One acidic side chain stands out in this site: a glutamate on a helix, ringed by greasy and polar neighbours. It belongs to a DUF4031 domain-containing protein, and the binder facing it is a nanobody, a single antibody domain whose three loops (CDR1, CDR2 and CDR3) do most of the touching.

Target sequence: MIYVDTVRHYPSCKLLYKYWCHLATDGDLEELHTFAAQLGLKRSWFQPSHSGRFPHYDLVPSKRELALQLGAVAVDPVELMRVCYPDTWKVVTAGSERSAARE
Starting binder: QVQLQESGGGLVQPGGSLRLSCAASGSFPYHNIYGWYRQTPGNQRELVATIFYNGNTIYADSLKGRFTISRENAENTVYLQMNSLKPEDTAIYYCKYSDRERGSDSERYWGQGTQVTVSS

Folding the sequences together gives this model.
Amino acid sequence: MIYVDTVRHYPSCKLLYKYWCHLATDGDLEELHTFAAQLGLKRSWFQPSHSGRFPHYDLVPSKRELALQLGAVAVDPVELMRVCYPDTWKVVTAGSERSAARE
Amino acid sequence: QVQLQESGGGLVQPGGSLRLSCAASGSFPYHNIYGWYRQTPGNQRELVATIFYNGNTIYADSLKGRFTISRENAENTVYLQMNSLKPEDTAIYYCKYSDRERGSDSERYWGQGTQVTVSS
Repeated sequence: MIYVDTVRHYPSCKLLYKYWCHLATDGDLEELHTFAAQLGLKRSWFQPSHSGRFPHYDLVPSKRELALQLGAVAVDPVELMRVCYPDTWKVVTAGSERSAARE
Repeated sequence: QVQLQESGGGLVQPGGSLRLSCAASGSFPYHNIYGWYRQTPGNQRELVATIFYNGNTIYADSLKGRFTISRENAENTVYLQMNSLKPEDTAIYYCKYSDRERGSDSERYWGQGTQVTVSS
């Protein structure tokens, strides 16, 4: 499945746009990349997880609405972590919450 | 529980056509997706096409325009129409199912696969 979370305000973002949500999958990353291309996103905008980040694309509100029209499912940020990044979620709930919370 | 059975594979000449079918049985939540994947020996499965619950479709870039995914909800069947087949399309083709309600337990239910061979 393909998911989007809630739009949040990032006032310190260096880009013109300050309001973003996440696009992620609980499945195959090539499916996510192909879906993202249908939204007009570039593959190079993909955010892989190496520093406690989760694999995703960032969406502005207009792209979020298009994603919903194209079959993405809206979830809250907690559910996004549970379904798309279960290993990261287990580390947050079992060990050091500070490391995952810096996401 | 969902069970998937593919059919319609076989031997075809270059430039030919095949229609793959995937019959799904079980209980189907509203928010679901079906996909076709393919695999050659020694390689990972690769995406061919996905069809969403709302009818939206996505295709791998290399296959765009030659293959068409469709679904018949009344019969719980998904199809892959493959035209202008090339020797490079030779693979085992797998049907996949996923939904939100099964989550990680679904493991994106897979069929057993159907062999497609494109050879003169």

Numbering simply counts along each chain. The glutamate is E31 of the target. In the starting design the binder's T50 hydrogen-bonds to it, while L47 and I58 lie against it. Nearby, the binder's F52 fills a greasy patch made by the target's I2, F35 and G71, and CDR3 reaches toward the target's loops. Everything here, structures and outcomes alike, is computed by a model; no assay has tested any of it. Each mutant is built on the running best, which is the starting design at first, and its mutations are carried forward only if it outscores that design.

### Mutant 1: position 53

The mutation is Y to R at position 53, in CDR2. The old tyrosine rests against the target's G71. The predicted effect is strongly negative, and the model no longer settles on a binding pose, so no new contacts can be read. A likely reason is that a charged side chain replaces an aromatic one beside a glycine, which has no side chain to pair with the charge.

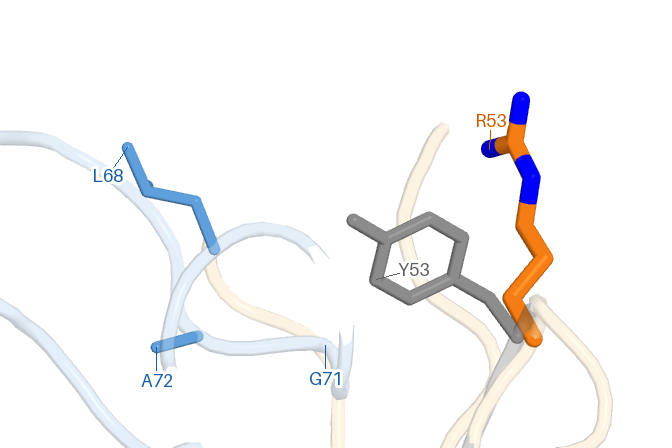
Y to R at position 53, laid onto the earlier design's pose, with the old side chain gray, the new one orange and the target's L68, G71 and A72 blue. Only one of the repeated predictions is pictured each time, with dashes for its possible hydrogen bonds; the description keeps to bonds found in a majority of the models.

### Mutant 2: position 104

Here S becomes E at position 104, in CDR3. The serine makes no steady contact with the target. The mutant is far inferior by the score, again without a pose the model trusts. The contacts do not explain so large a loss.

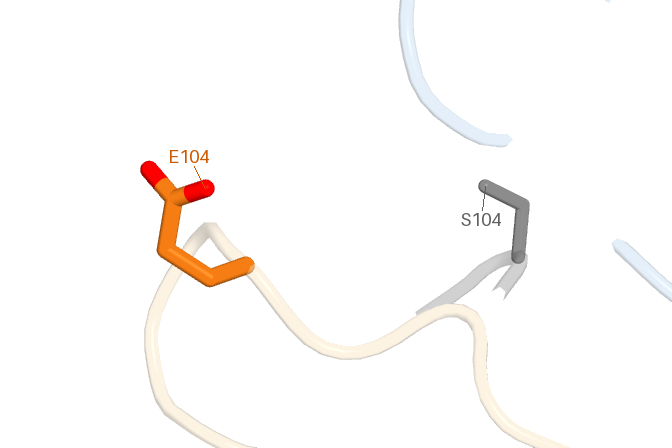
S to E at position 104, laid onto the earlier design's pose, with no target residue close enough to be drawn.

### Mutant 3: positions 33, 56, 99 and 100

Four mutations arrive together: I to T at position 33, N to D at 56, D to S at 99 and R to Y at 100. In the running best, I33 packs against the target's M1, N56 hydrogen-bonds to Q38 and to the backbone of L70, D99 grazes M1, and R100 lies along V73. The combination is predicted to be severely damaging, and its binding mode is unresolved. One plausible contributor is N56D, which trades a neutral amide for a negative charge, but the four cannot be separated.

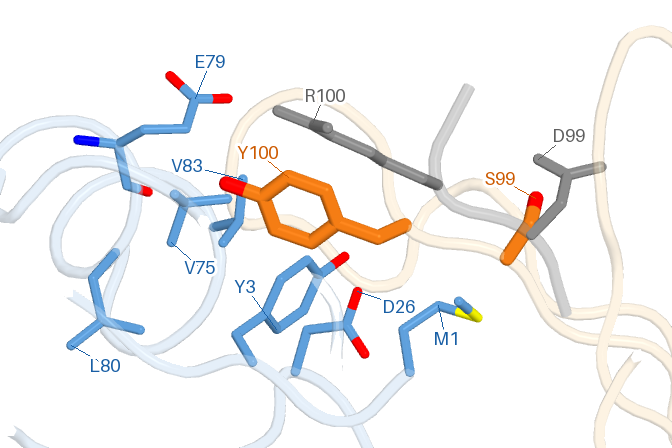
R to Y at position 100 and D to S at position 99, laid onto the earlier design's pose near the target's M1, Y3, D26, V75, E79, L80 and V83.

### Mutant 4: positions 31, 32, 56 and 108

This mutant combines H to N at position 31, N to D at 32, N to D at 56 and R to G at 108. H31 packs on the target's V73, N32 only grazes M1, N56 holds Q38 and the backbone of L70, and R108 leans on G27. By the score it is far inferior to the running best, and no dependable pose emerges. R108G removes a whole side chain and its contact, which may contribute, though the blame remains shared.

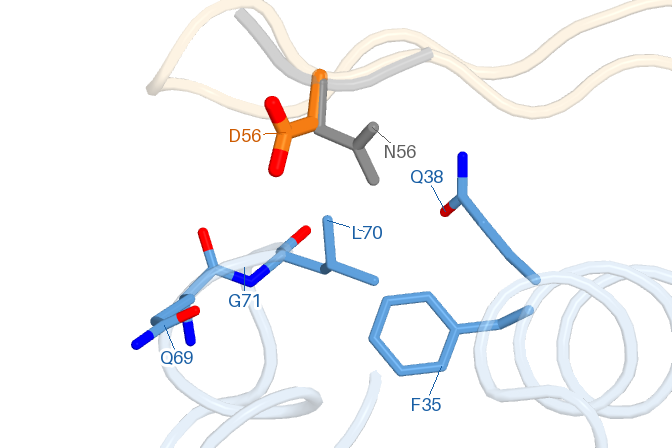
N to D at position 56, laid onto the earlier design's pose near the target's F35, Q38, Q69, L70 and G71.

### Mutant 5: positions 50, 54, 58 and 100

The mutations are T to I at position 50, N to K at 54, I to L at 58 and R to E at 100. T50 hydrogen-bonds to the target's E31, N54 to the backbone of Q69; I58 packs on E31 and T34, and R100 on V73. The predicted effect is strongly negative, with the new interface left undefined. Isoleucine cannot hydrogen-bond to E31 through its side chain as threonine can, so T50I is one suspect among four.

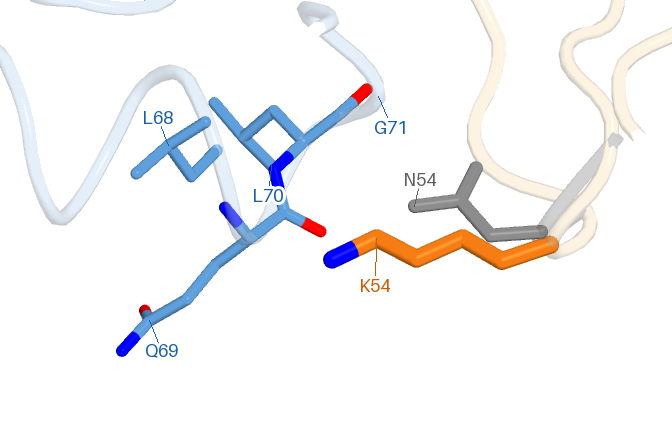
N to K at position 54, laid onto the earlier design's pose near the target's L68, Q69, L70 and G71.

### Mutant 6: positions 31, 53, 56 and 108

Now H becomes I at position 31, Y becomes S at 53, N becomes G at 56 and R becomes Y at 108. The old side chains touch, in turn, the target's V73, G71, the Q38 and L70 pair, and G27. The set is predicted to be highly damaging, and the model finds no reliable docking. Glycine at 56 has no side chain with which to keep asparagine's hydrogen bonds, a probable but unproven part of the loss.

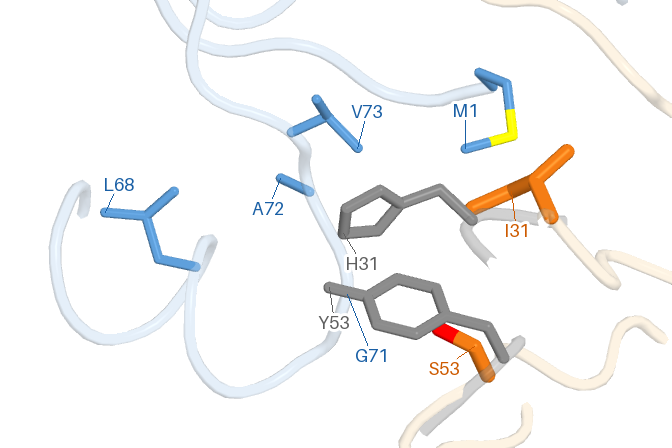
H to I at position 31 and Y to S at position 53, laid onto the earlier design's pose near the target's M1, L68, G71, A72 and V73.

### Mutant 7: position 103

A single mutation, G to Y at position 103, puts a large aromatic ring into CDR3 where the glycine has no steady contact with the target. The mutant scores far below the running best, and its pose is uncertain. Bulk at a position that had no side chain may disturb the loop; the contacts themselves offer no explanation.

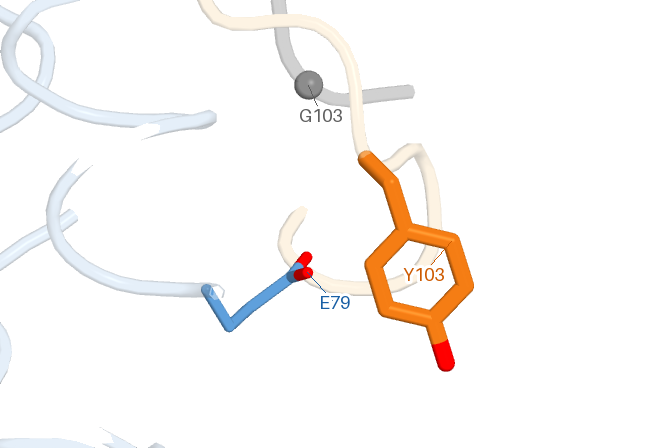
G to Y at position 103, laid onto the earlier design's pose near the target's E79.

### Mutant 8: positions 52, 53, 59 and 99

F to M at position 52, Y to W at 53, Y to K at 59 and D to E at 99 are made at once. F52 packs on the target's I2, F35 and G71, and Y53 on G71; Y59 and D99 make only passing contact with T34 and M1. This mutant is far inferior by the score, and its interface cannot be read with confidence. Losing the aromatic ring at 52 could weaken the greasy patch, but the test does not isolate it.

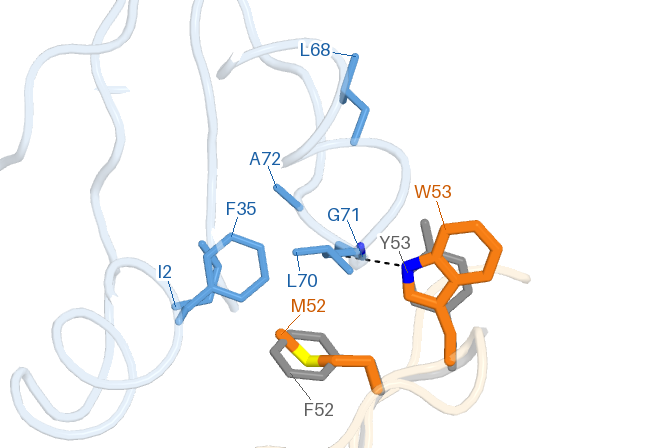
F to M at position 52 and Y to W at position 53, near the target's I2, F35, L68, L70, G71 and A72.

### Mutant 9: position 32

The mutation is N to Q at position 32, in CDR1, where asparagine makes only slight contact with the target's M1. Despite the modest change, it is predicted to be strongly damaging, and no trustworthy pose remains. Glutamine keeps the amide and is merely longer, so the listed contacts give no good account of the size of the loss.

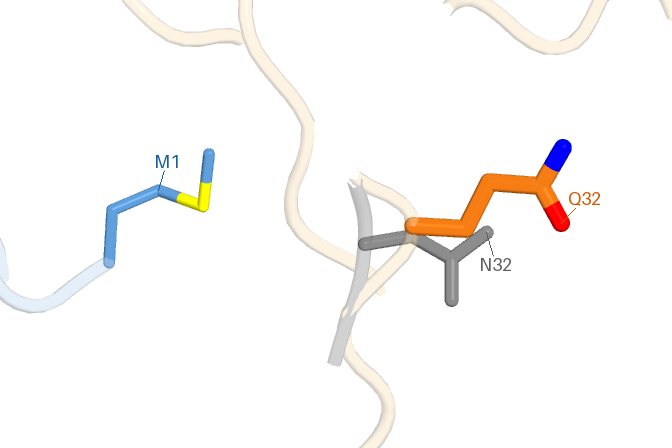
N to Q at position 32, near the target's M1.

### Mutant 10: positions 53, 56, 58 and 108

This one joins Y to L at position 53, N to D at 56, I to M at 58 and R to Y at 108. Before the change, Y53 touches the target's G71, N56 bonds to Q38 and the backbone of L70, I58 packs on E31 and T34, and R108 on G27. The predicted effect is again strongly negative, with no settled pose. The charge introduced at 56 may hurt here too, but nothing in this mutant singles it out.

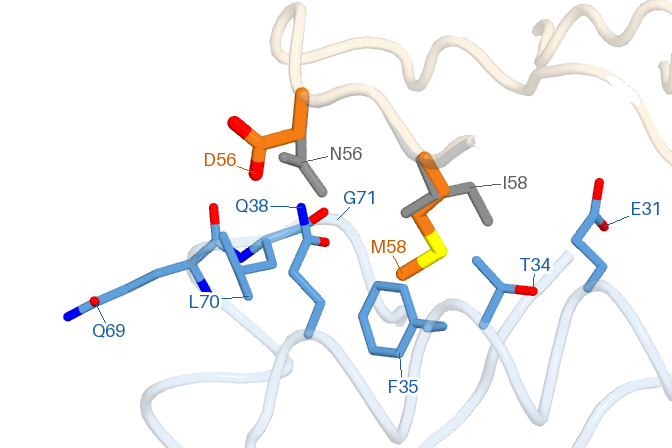
I to M at position 58 and N to D at position 56, laid onto the earlier design's pose near the target's E31, T34, F35, Q38, Q69, L70 and G71.

### Mutant 11: positions 52, 53, 58 and 59

Four CDR2 mutations come together: F to L at position 52, Y to K at 53, I to V at 58 and Y to W at 59. F52 covers the target's I2, F35 and G71, Y53 meets G71, I58 sits on E31 and T34, and Y59 just reaches T34. By the score the mutant is far inferior, and the model is unsure how it docks. Leucine and valine are smaller than the side chains they replace, so poorer filling of the greasy surface is a reasonable guess.

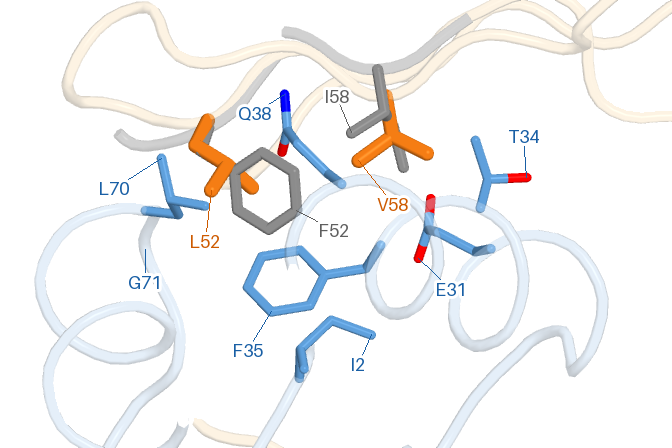
F to L at position 52 and I to V at position 58, laid onto the earlier design's pose near the target's I2, E31, T34, F35, Q38, L70 and G71.

### Mutant 12: positions 53, 101, 105 and 108

The mutations are Y to S at position 53, E to P at 101, D to P at 105 and R to Y at 108. Y53 packs on the target's G71 and R108 on G27; E101 and D105 have no steady contact. This combination is predicted to be advantageous and becomes the running best, so all four are carried forward.

The pose shifts. Y108 now hydrogen-bonds to D26 and to the backbone of M1 while packing on D26 and G27. S53 and both prolines lack steady contacts. Elsewhere Y37 gains a hydrogen bond to D28, L47 reaches T34, and N56 exchanges its bond to Q38 for one to the backbone of Q69; H31 loses V73 and F52 loses I2. Tyrosine, both aromatic and able to hydrogen-bond, plausibly suits the spot at 108, but the gain belongs to the set.

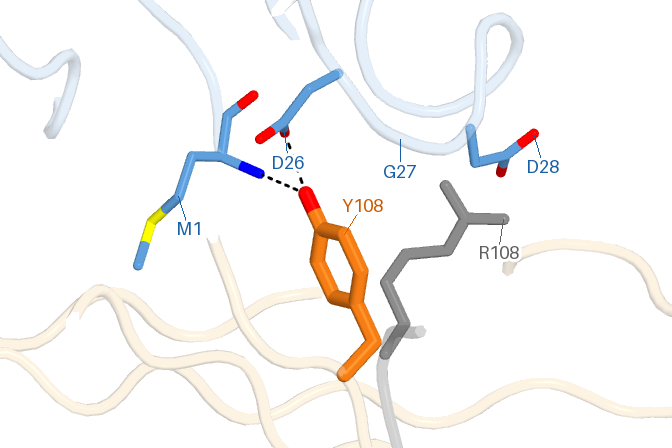
R to Y at position 108, near the target's M1, D26, G27 and D28.

### Mutant 13: position 103

G to Y at position 103 returns, now on the new running best. The glycine still has no steady contact with the target. The mutant is inferior by the score, plainly though not drastically. Y103 only brushes the target's R82, while R100 gains packing on E79. The added contact does not pay off in the prediction; as before, bulk in place of glycine may strain the loop.

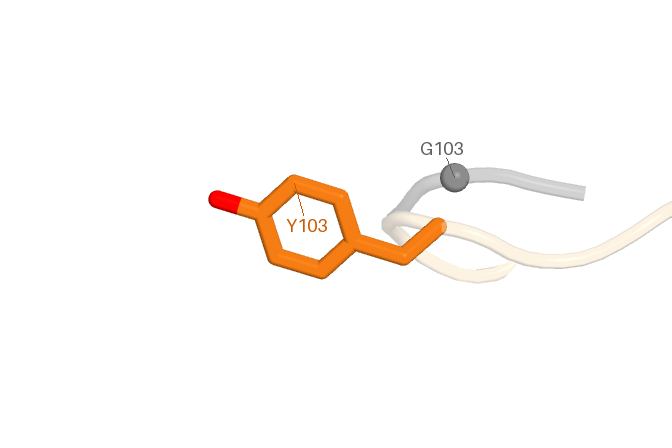
G to Y at position 103, with no target residue close enough to be drawn.

### Mutant 14: position 50

T becomes H at position 50. The threonine hydrogen-bonds to the target's E31 and packs on it. The predicted effect is strongly negative, and the docking is no longer defined. Histidine can also hydrogen-bond, so the likelier problem is its size in a place that suits a small side chain.

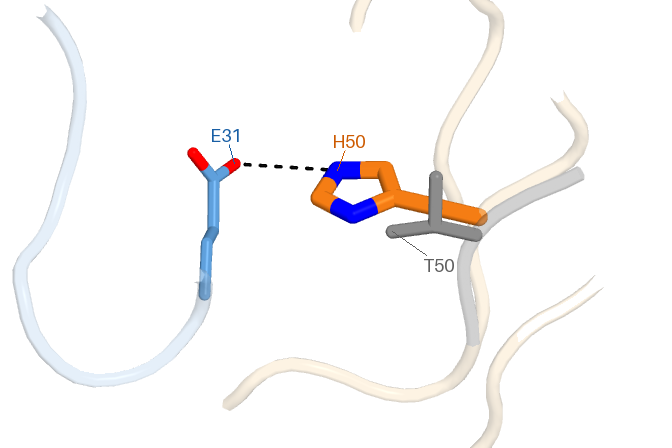
T to H at position 50, near the target's E31.

### Mutant 15: position 104

The mutation is S to Q at position 104, where the serine now lies at the edge of contact with the target's E79. It is predicted to be severely damaging, with no pose to rely on. Glutamine is uncharged, so charge repulsion cannot be the cause here; its greater size is a more likely one.

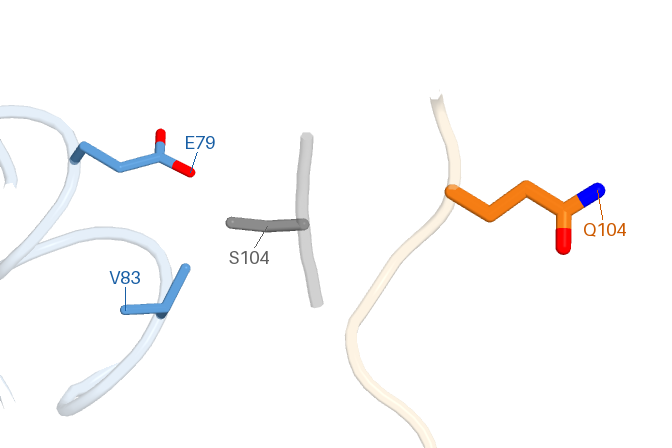
S to Q at position 104, laid onto the earlier design's pose near the target's E79 and V83.

### Mutant 16: position 98

S becomes A at position 98, in CDR3, where the serine has only a faint contact with the target's M1. The mutant is superior by the score and becomes the running best, carrying alanine forward.

A98 touches M1 as lightly as before. The visible gains lie elsewhere: K96 forms a salt bridge with E31, and S104 packs on E79. The pairing of opposite charges at E31 probably helps, though how the loss of one hydroxyl brings it about is not clear from the contacts.

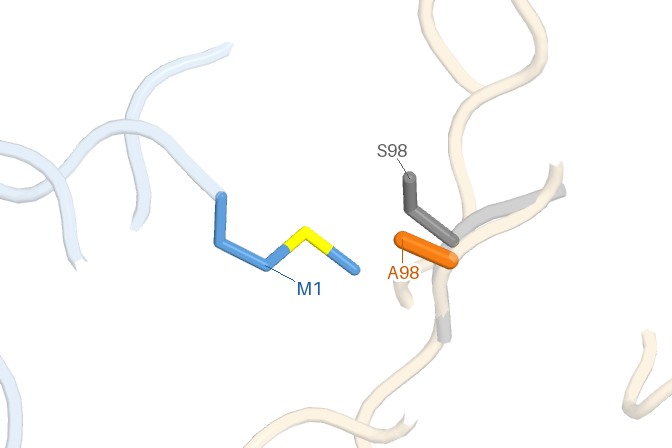
S to A at position 98, near the target's M1.

### Mutant 17: position 52

F to Y at position 52 adds a single hydroxyl to a ring that packs on the target's F35 and G71. The mutant is far inferior by the score, yet this time its contacts can be read. Y52 keeps F35 and G71 and gains a hydrogen bond to E31, but T50 loses both its bond and its packing there. N56 regains Q38 and the backbone of L70 but gives up that of Q69, and the backbone of T57 bonds to Q38. The new hydroxyl seems to displace T50 from E31, a poor trade in the prediction.

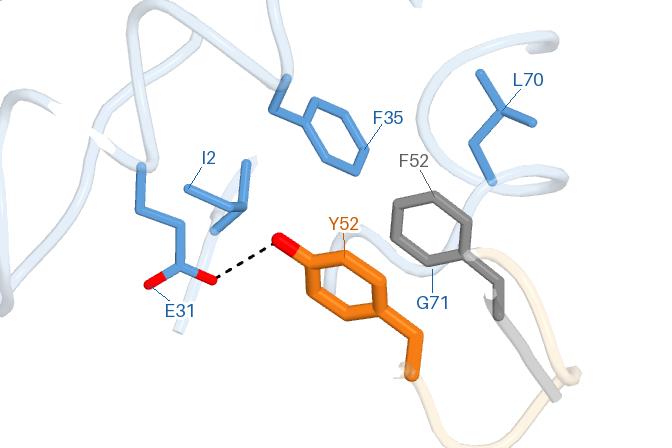
F to Y at position 52, near the target's I2, E31, F35, L70 and G71.

### Mutant 18: positions 33, 59, 96 and 104

The mutations are I to V at position 33, Y to L at 59, K to I at 96 and S to D at 104. I33 packs on the target's M1, Y59 barely meets T34, K96 forms the salt bridge with E31, and S104 hydrogen-bonds to E79 and R82. The set is predicted to be strongly damaging, and no firm pose survives. Isoleucine at 96 cannot pair with E31's charge, a likely contributor, though the mutations are not separated.

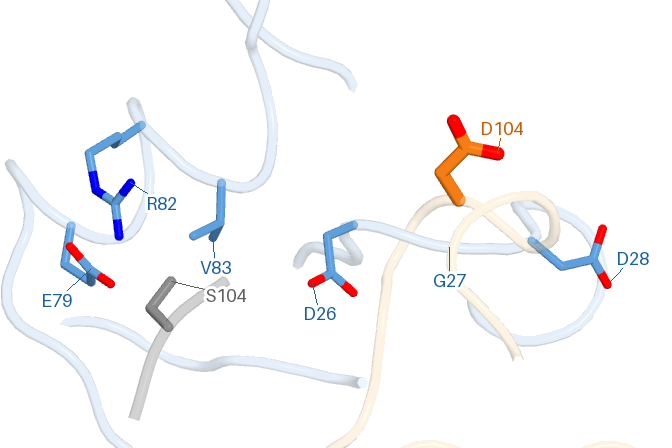
S to D at position 104, laid onto the earlier design's pose near the target's D26, G27, D28, E79, R82 and V83.

### The best design and what the target wants

The overall best is mutant 16, which carries S53, A98, P101, P105 and Y108. It is far superior to the starting design by the score, with moderate confidence in its predicted interface.

Final binder: QVQLQESGGGLVQPGGSLRLSCAASGSFPYHNIYGWYRQTPGNQRELVATIFSNGNTIYADSLKGRFTISRENAENTVYLQMNSLKPEDTAIYYCKYADRPRGSPSEYYWGQGTQVTVSS

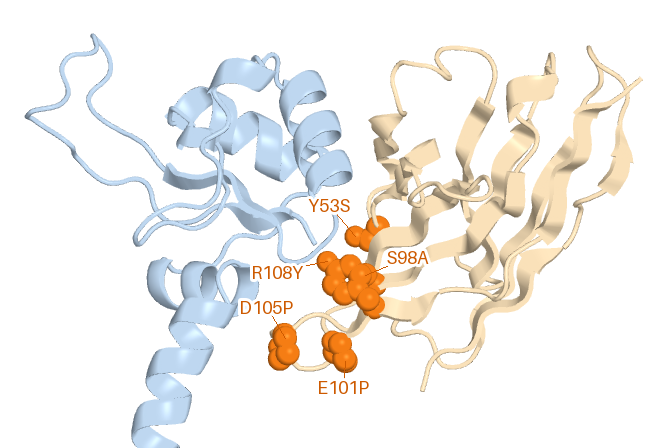
The whole final complex, with the target pale blue, the binder pale orange and the side chains that differ from the start shown as orange spheres.

The predictions favor a binder that answers E31 from two sides: a small hydroxyl-bearing threonine at 50 and a positive lysine at 96. Histidine at 50 fails alone; the evidence for K96 is less direct, since its replacement was tested only in company. Beside them, position 52 wants a phenylalanine against F35 and G71. Even tyrosine fails there, and smaller greasy side chains appear only in losing sets. I33 and I58 supply further greasy contact, with M1 and with the T34, F35, Q38 and L70 surface, and no substitute for either appears in a winning mutant.

Asparagine at 56 looks worth keeping for its hydrogen bonds, since aspartate and glycine occur only in failed combinations. At 108, tyrosine makes good use of D26, G27 and the backbone of M1, but it also appears in two losing sets, so its value depends on its partners or remains unproven. Position 53 can do without its contact to G71, as serine there is part of the best design, whereas arginine alone is strongly disfavored.

In CDR3, the predictions advise against bulk at 103, where tyrosine loses twice, and against anything longer than serine at 104, which in the final design bonds to E79 and R82. Light contact is no licence to mutate: N32 hardly touches the target, yet a switch to glutamine is predicted to be costly.